Side-chain replacements in a minibinder against malonic semialdehyde reductase

The target is a malonic semialdehyde reductase from Micrococcaceae, and the binder is an 81-residue minibinder. All structures and binding outcomes described here are computational estimates, and none has been measured.

Target sequence: MTTIPADWARAAFSKVFIEARTPTAFLDEPVADAVLREIHDLTRFGPTAFNGQPLRVTYIRRGKRREALAAHLNDRNQDKTVNAPLTAILAMDTAWHEKLAAVFPHSPAVQERFKADRHARWQCGWDNAHLQAGYYLLAARAAGLAAGPMGGFARAGVDREFFPDGSKASFLVVNLGHPAPGAWREPRLPRLGYDEAVEVRE

Starting binder sequence: MVKETQRSVNNLDILYLSVKDGDRVAEVRLAYDSETGEVIFVQIDVLNPDDPEDRKLKEEAKKKLRELAKERGFTYSEDLL

The predicted pose of the binder on its target:
Amino acid sequence: MTTIPADWARAAFSKVFIEARTPTAFLDEPVADAVLREIHDLTRFGPTAFNGQPLRVTYIRRGKRREALAAHLNDRNQDKTVNAPLTAILAMDTAWHEKLAAVFPHSPAVQERFKADRHARWQCGWDNAHLQAGYYLLAARAAGLAAGPMGGFARAGVDREFFPDGSKASFLVVNLGHPAPGAWREPRLPRLGYDEAVEVRE
Amino acid sequence: MVKETQRSVNNLDILYLSVKDGDRVAEVRLAYDSETGEVIFVQIDVLNPDDPEDRKLKEEAKKKLRELAKERGFTYSEDLL
Repeated sequence: MTTIPADWARAAFSKVFIEARTPTAFLDEPVADAVLREIHDLTRFGPTAFNGQPLRVTYIRRGKRREALAAHLNDRNQDKTVNAPLTAILAMDTAWHEKLAAVFPHSPAVQERFKADRHARWQCGWDNAHLQAGYYLLAARAAGLAAGPMGGFARAGVDREFFPDGSKASFLVVNLGHPAPGAWREPRLPRLGYDEAVEVRE
Repeated sequence: MVKETQRSVNNLDILYLSVKDGDRVAEVRLAYDSETGEVIFVQIDVLNPDDPEDRKLKEEAKKKLRELAKERGFTYSEDLL
């Protein structure tokens, strides 16, 4: 067994949390399939309620389908999405509870609860799909990519075109690629201090 | 224009509504409990949310959604709209 030294761990986290930023531009280099597998292999180990793992990722290559996707985005995001090396649609599996027999087998009652309670099913799936999106973005950074998430898009349009059976409810579109030199020209925006975001109570 | 999902899993259905004005569109994604008729989730999107004409279309989409809900007997919290 190997213990990871604290300074190695801090350096690795610095690259992912502190040094990595949303890029203004990407290199034209395509994203290799092995990288996409690595992102999933990291993402799936992030905790979710009932190990439910409701996030689904659909990658859209350059071409007519990418142009169709971009047309659903806010105008200012369309051109950069058409030109991105890779784009991902992040969505909630609208029937994520059906996999609970496989991923949470010791308590079948949980799956039955989510069959019967559609409000709880949607809310739990929605919250945990967004939780996994955070893991996904960090996993992409850890795999050497820059990631540009976008929330400004017409979700129903995307779902009708890419998920017409209603199996997925999209919530985030992410451009992915290797960052171009000079992609981070402006100073980073301010972050809240500890006392602004954290309190400890007894 | 109204499109419904071809799949309902344990009585959760999704309905899509597009409200158009020329080249502008407001897109609605509505999830409902098909057993009870209760609306669970609503998302209304426009492509340019800062544009006054898109904001106007978004309000028209809310009105059409209320009309559709009445027509189909859907129930919903006003907080969803």

The target site consists mainly of helices and loops. It combines the tryptophans W122 and W126 with the charged residues R118, R155, D159 and R160, and is bordered by H72, H97 and the loop around G166. The binder covers it with four strands and their connecting loops. Each round modifies the template, meaning the best design so far, which is initially the starting sequence.

1. The E38A/Q43K/L47K/P49G variant's affinity is estimated to be far lower than the template's. No reliable bound structure emerges, so the new contacts are unknown. In the template, Q43 rests against target R155 and L47 against target H72, while E38 and P49 are peripheral. A lysine beside R155 may be repelled, although the four replacements cannot be separated.

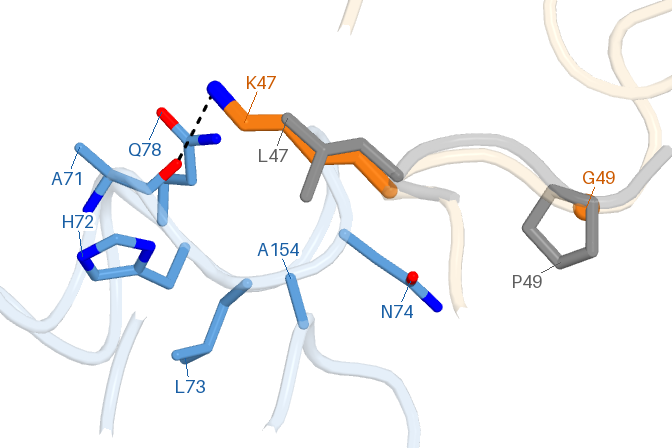
Binder L47K and P49G near target H72, L73 and N74, with old side chains gray, new ones orange and target residues blue. Only one of the repeated predictions is pictured each time, with dashes for its possible hydrogen bonds; the text follows the consensus of the predictions, so the two can differ.

2. In this binder, L12G/V28R/R29Y/I40Y sharply reduces predicted binding. Glycine removes the leucine that lay against target R118 and W122. Y29 still fits against target A156 and A169 but loses the arginine's salt bridge to D159 and hydrogen bond to the S170 backbone. Positions 28 and 40 keep their partners, so the losses at 12 and 29 are the likelier causes.

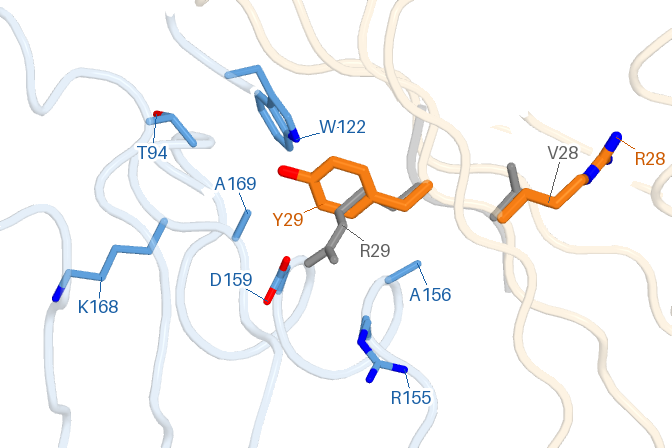
Binder R29Y and V28R with target W122, R155, A156 and D159.

3. Engineered into the template, N11G/V25R/A31V/E38R is predicted to tighten binding. V25 had no stable contact, whereas the longer R25 hydrogen-bonds to target H72 and the A71 backbone. G11 makes a backbone hydrogen bond to target R118, V31 offers target W122 more nonpolar surface, and R38 settles against target H119. These gains apparently outweigh lost contacts with target R160, though none can be credited alone. This variant becomes the template.

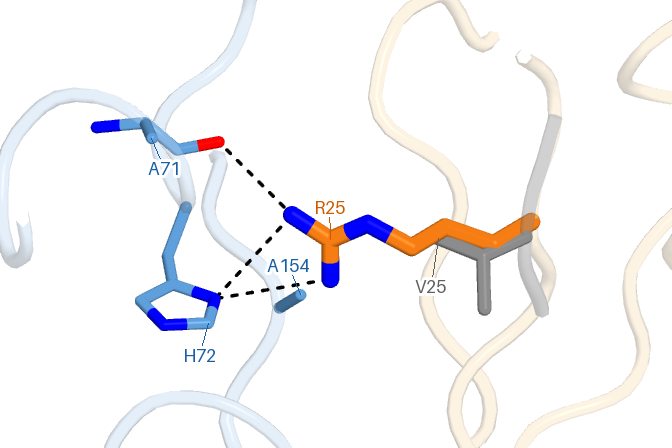
Binder V25R with target A71, H72 and A154.

4. For Y16F/E35P, the predicted binding verdict is unfavorable. F16 retains the tyrosine's contacts with target A156 and D159. In the binder loop, P35 touches target R118 but cannot form the glutamate's salt bridge, and binder L12 loses contact with target W122. Proline may distort the loop, although the missing tyrosine hydroxyl could also matter.

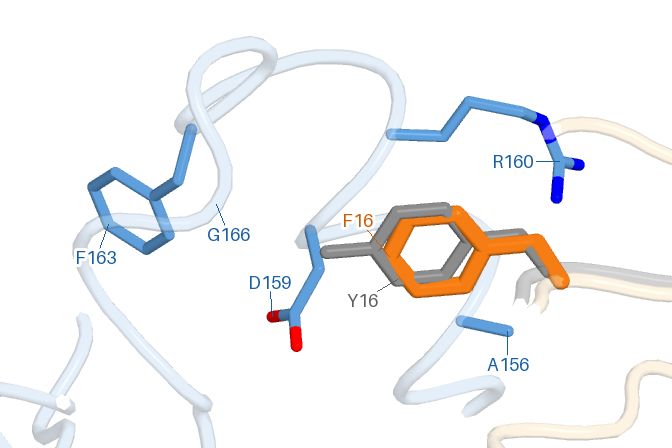
Binder Y16F with target A156, D159 and R160.

5. The estimated affinity of Y16E/D33E falls well below that of the template. On the second strand, glutamate only grazes the target A156 and D159 that the aromatic ring covered, and it brings a negative charge toward D159. E33 keeps the aspartate's charge yet loses its salt bridge to target R118, suggesting that side-chain length matters here.

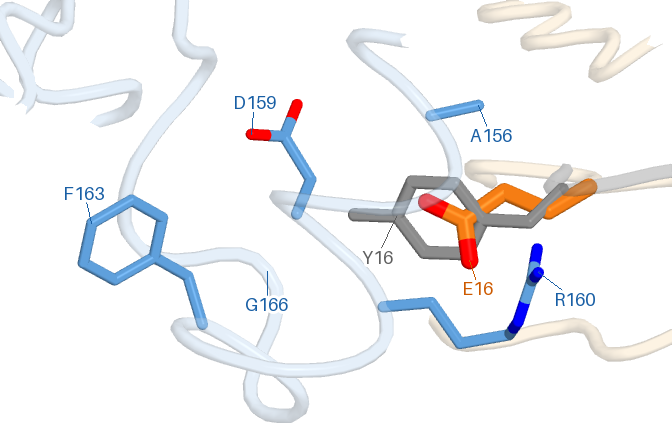
Binder Y16E with target A156, D159 and R160.

6. G11W/R38Y/Q43I/L47R is expected to reduce binding severely, and the complex can no longer be modelled with confidence. G11 had hydrogen-bonded to target R118, while R38, Q43 and L47 lay against target H119, R155 and H72, respectively. Tryptophan may be too bulky for the glycine's loop, but this remains conjecture.

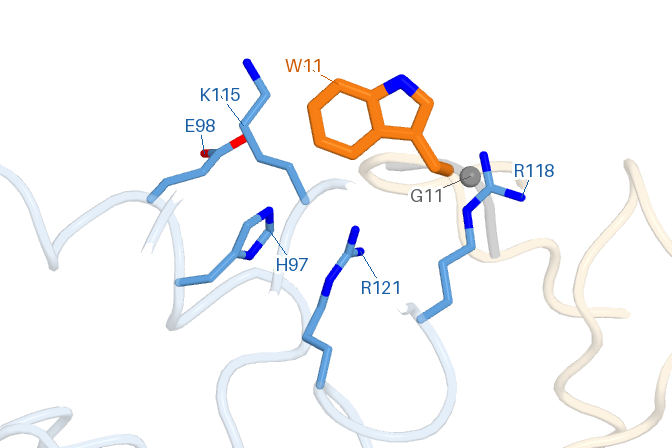
Binder G11W with target H97, R118 and R121.

7. Introducing V9N/G11D/R29Y/D45R greatly loosens predicted binding, again leaving no dependable structure. Besides altering V9 beside target G166 and the loop glycine, it removes the salt bridges from R29 to target D159 and from D45 to target R155. An arginine at 45 would face a like charge, which plausibly adds to the loss.

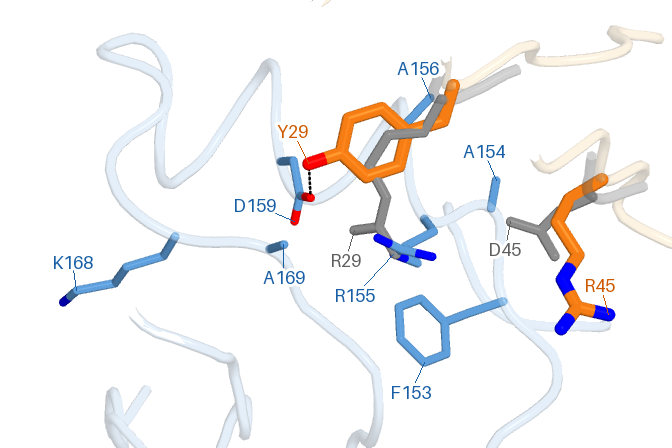
Binder R29Y and D45R with target F153, R155 and D159.

8. The computed verdict on L12D/E27D is strongly unfavorable. D12 gains salt bridges to target R118 and R121 and a hydrogen bond to W122, but gives up the leucine's nonpolar packing. The shorter D27 loses its salt bridge to target R160. The new polar contacts may fail to repay the cost of burying a carboxylate beside tryptophan.

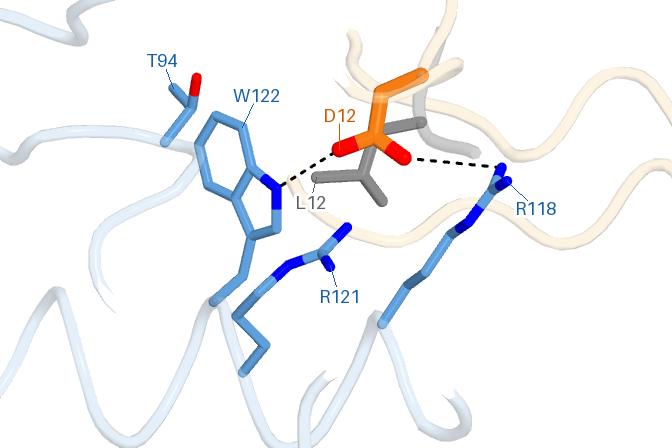
Binder L12D with target R118, R121 and W122.

9. The R7L/E27R variant is estimated to have much lower affinity than the template. On the first strand, L7 loses the arginine's hydrogen bond to the target P164 backbone and only skims that loop. R27 still touches target A154, but a positive charge replaces the acid that paired with R160. Together with round 8, this suggests a preference for glutamate at 27.

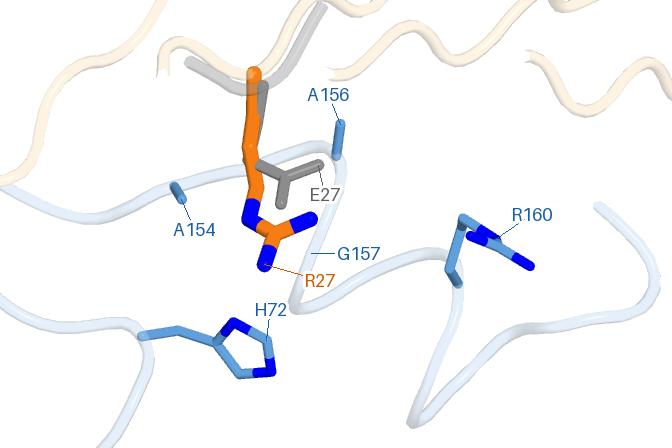
Binder E27R with target A154 and R160.

10. In the template, S18N/L47F reduces predicted binding. Position 18 remains marginal to target R160, while F47 extends the leucine's contact with target H72 to L73 and A154. However, binder R25 loses its hydrogen bond to H72, so the larger ring may gain surface at its neighbor's expense.

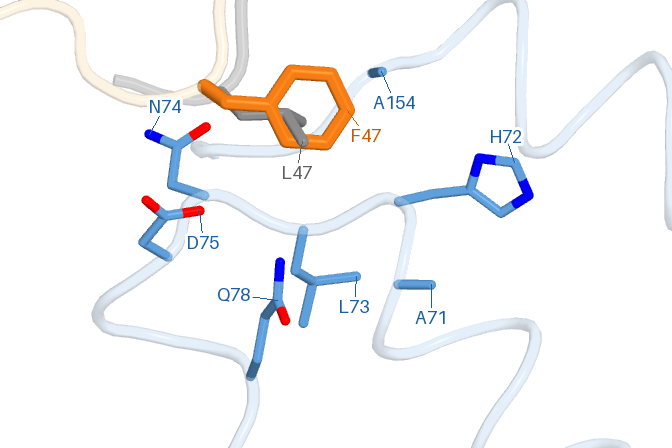
Binder L47F with target H72, L73 and A154.

11. Y16F/R25V/Q43N/L47V is predicted to loosen binding substantially. V25 forfeits the hydrogen bonds to target A71 and H72, the shorter N43 withdraws from target R155, and V47 only brushes the region around H72. F16 shifts from target A156 toward R160 and P164. Shortening three contacting side chains probably leaves the interface underfilled.

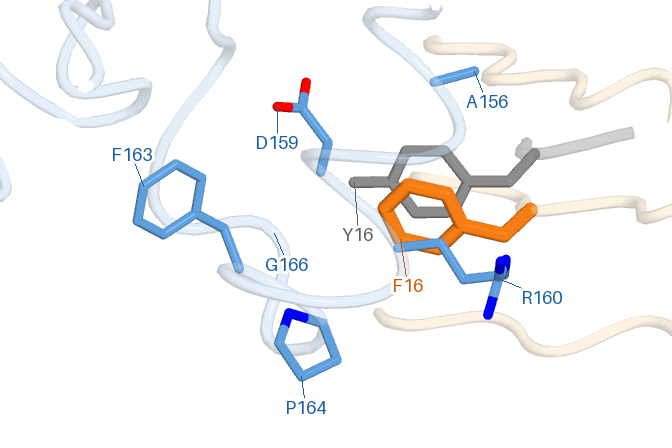
Binder Y16F with target D159, R160 and P164.

12. For V46H/L47Y, the modelled verdict is markedly unfavorable. H46, like valine, scarcely reaches target N74, while Y47 adds a hydrogen bond to target H72 and contact with A154. These local contacts do not explain the decline. Binder R7 loses its packing on the target loop from P164 to G166, hinting that the whole binder shifts.

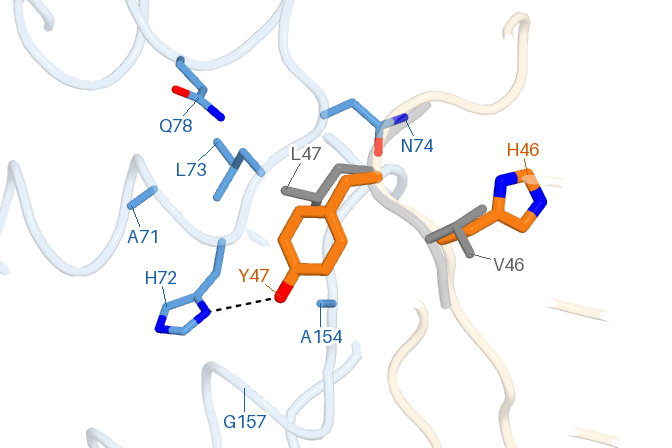
Binder L47Y and V46H with target H72, N74 and A154.

13. The R7V/N10E variant's affinity is estimated to be higher than the template's. V7 gives up the hydrogen bond to target P164 but stays against D165 and G166, and its branched side chain suits a strand. E10 keeps the backbone hydrogen bond to target R121 and extends its packing from H97 to A95 and E98, although a hydrogen bond to E98 gives way to an encounter between like charges. Improved packing may account for the gain, but neither replacement is isolated. This variant becomes the template.

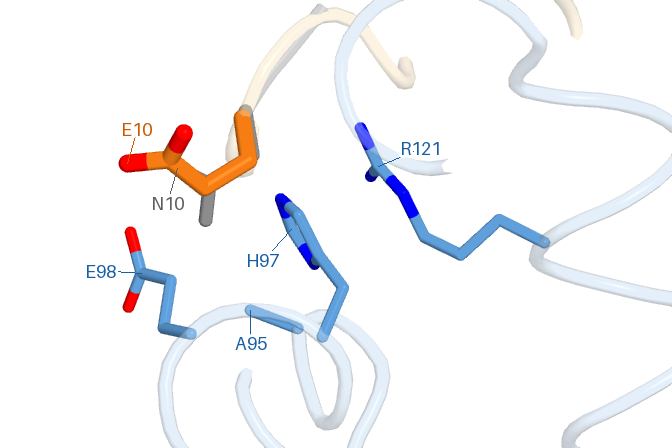
Binder N10E with target A95, H97, E98 and R121.

14. In this binder, Q43T/N48K leaves predicted binding essentially unaltered. T43 maintains the contact with target R155, and K48 exchanges a hydrogen bond to target D75 for a salt bridge. At this probably exposed loop, the two interactions may be of similar value. The template is retained.

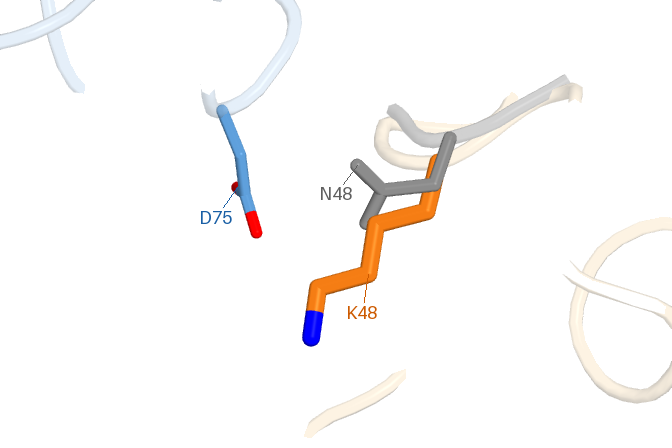
Binder N48K with target D75.

15. Engineered into the template, E35Y/N48K is expected to preserve binding at about the same level. K48 again pairs with target D75, while Y35 lies against target R118 in place of a salt bridge. That bridge thus appears replaceable and may not explain round 4 by itself. Neither replacement is carried forward.

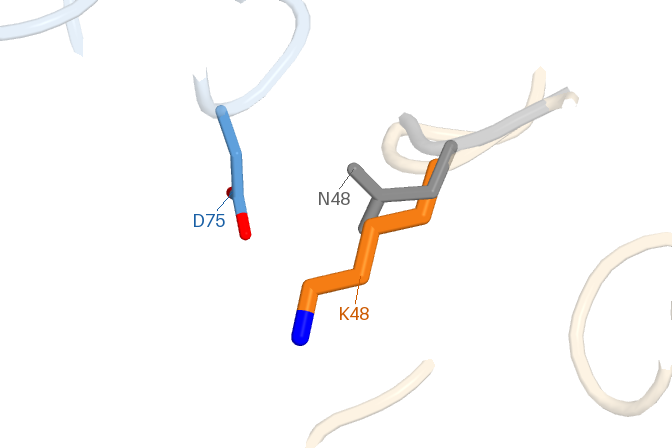
Binder N48K beside target D75.

16. For T5K/R38E, the predicted verdict is neutral. K5 rests against target R160, which threonine hardly reached, and E38 hydrogen-bonds to target H119 where arginine packed. Position 38 seems to accept either charge, making it an unlikely source of the gain in round 3. The template stays unchanged.

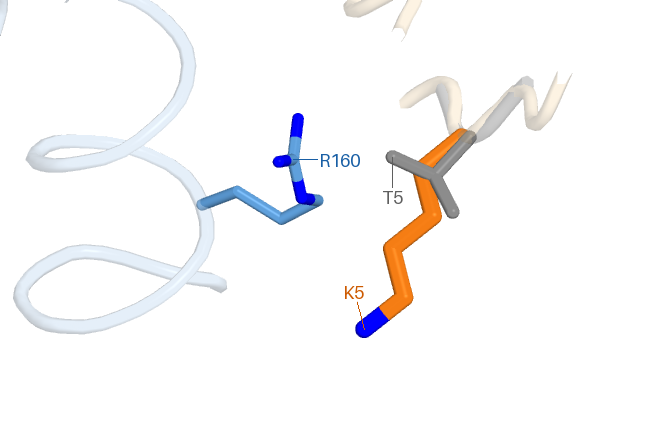
Binder T5K with target R160.

17. The affinity of E10G/R25K/R29Q/D79S is estimated to be far below the template's. G10 keeps its backbone hydrogen bond but loses the packing around target H97, and K25 fails to reproduce the arginine's hydrogen bonds. Q29 hydrogen-bonds to target D159 but lacks the salt bridge and the bond to S170. Since binder position 79 makes no stable contact, these three losses are the probable causes.

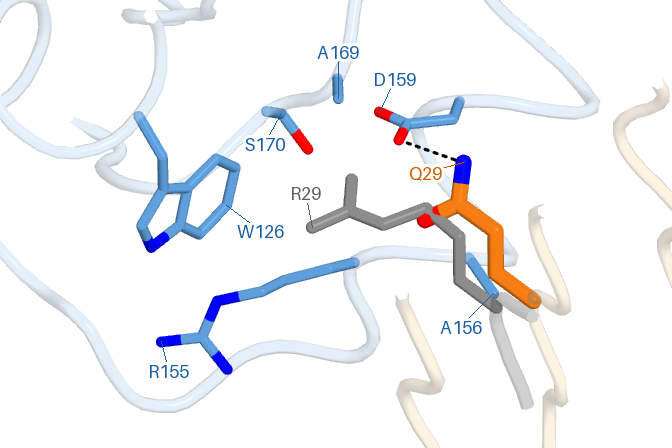
Binder R29Q with target R155, A156, D159 and S170.

The best design is that of round 13, which carries R7V/N10E/N11G/V25R/A31V/E38R. Its interface is modelled with confidence, and it is predicted to bind far better than the starting design.

Final binder sequence: MVKETQVSVEGLDILYLSVKDGDRRAEVRLVYDSETGRVIFVQIDVLNPDDPEDRKLKEEAKKKLRELAKERGFTYSEDLL

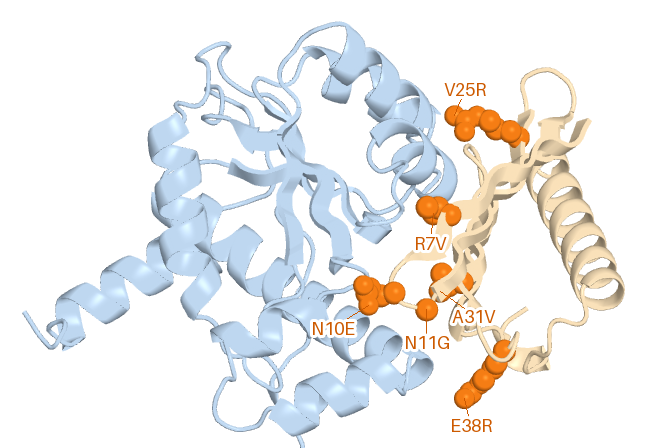
The final complex, with the target pale blue, the binder pale orange and side chains differing from the start as orange spheres.

The predictions favor a binder that covers target W122 and W126 with nonpolar side chains, here L12, V31, I40 and F41, and places Y16 over target A156. Around these, they favor charges of the appropriate sign and length: R29 for target D159, E27 for R160, D33 for R118 and D45 for R155. At the margins, the preferred design uses R25 and L47 at target H72, V7 at G166, E10 at H97 and a glycine at 11. Binder positions 5, 35, 38 and 48 appear more tolerant.

Because every round combines replacements, these preferences are inferences. The predictions argue against glycine or aspartate at 12, an acid at 16, aromatic rings at 47, and shortening or reversing the paired charges at 27, 29 and 45. An added polar contact is not expected to help if it displaces packing or a well-placed salt bridge.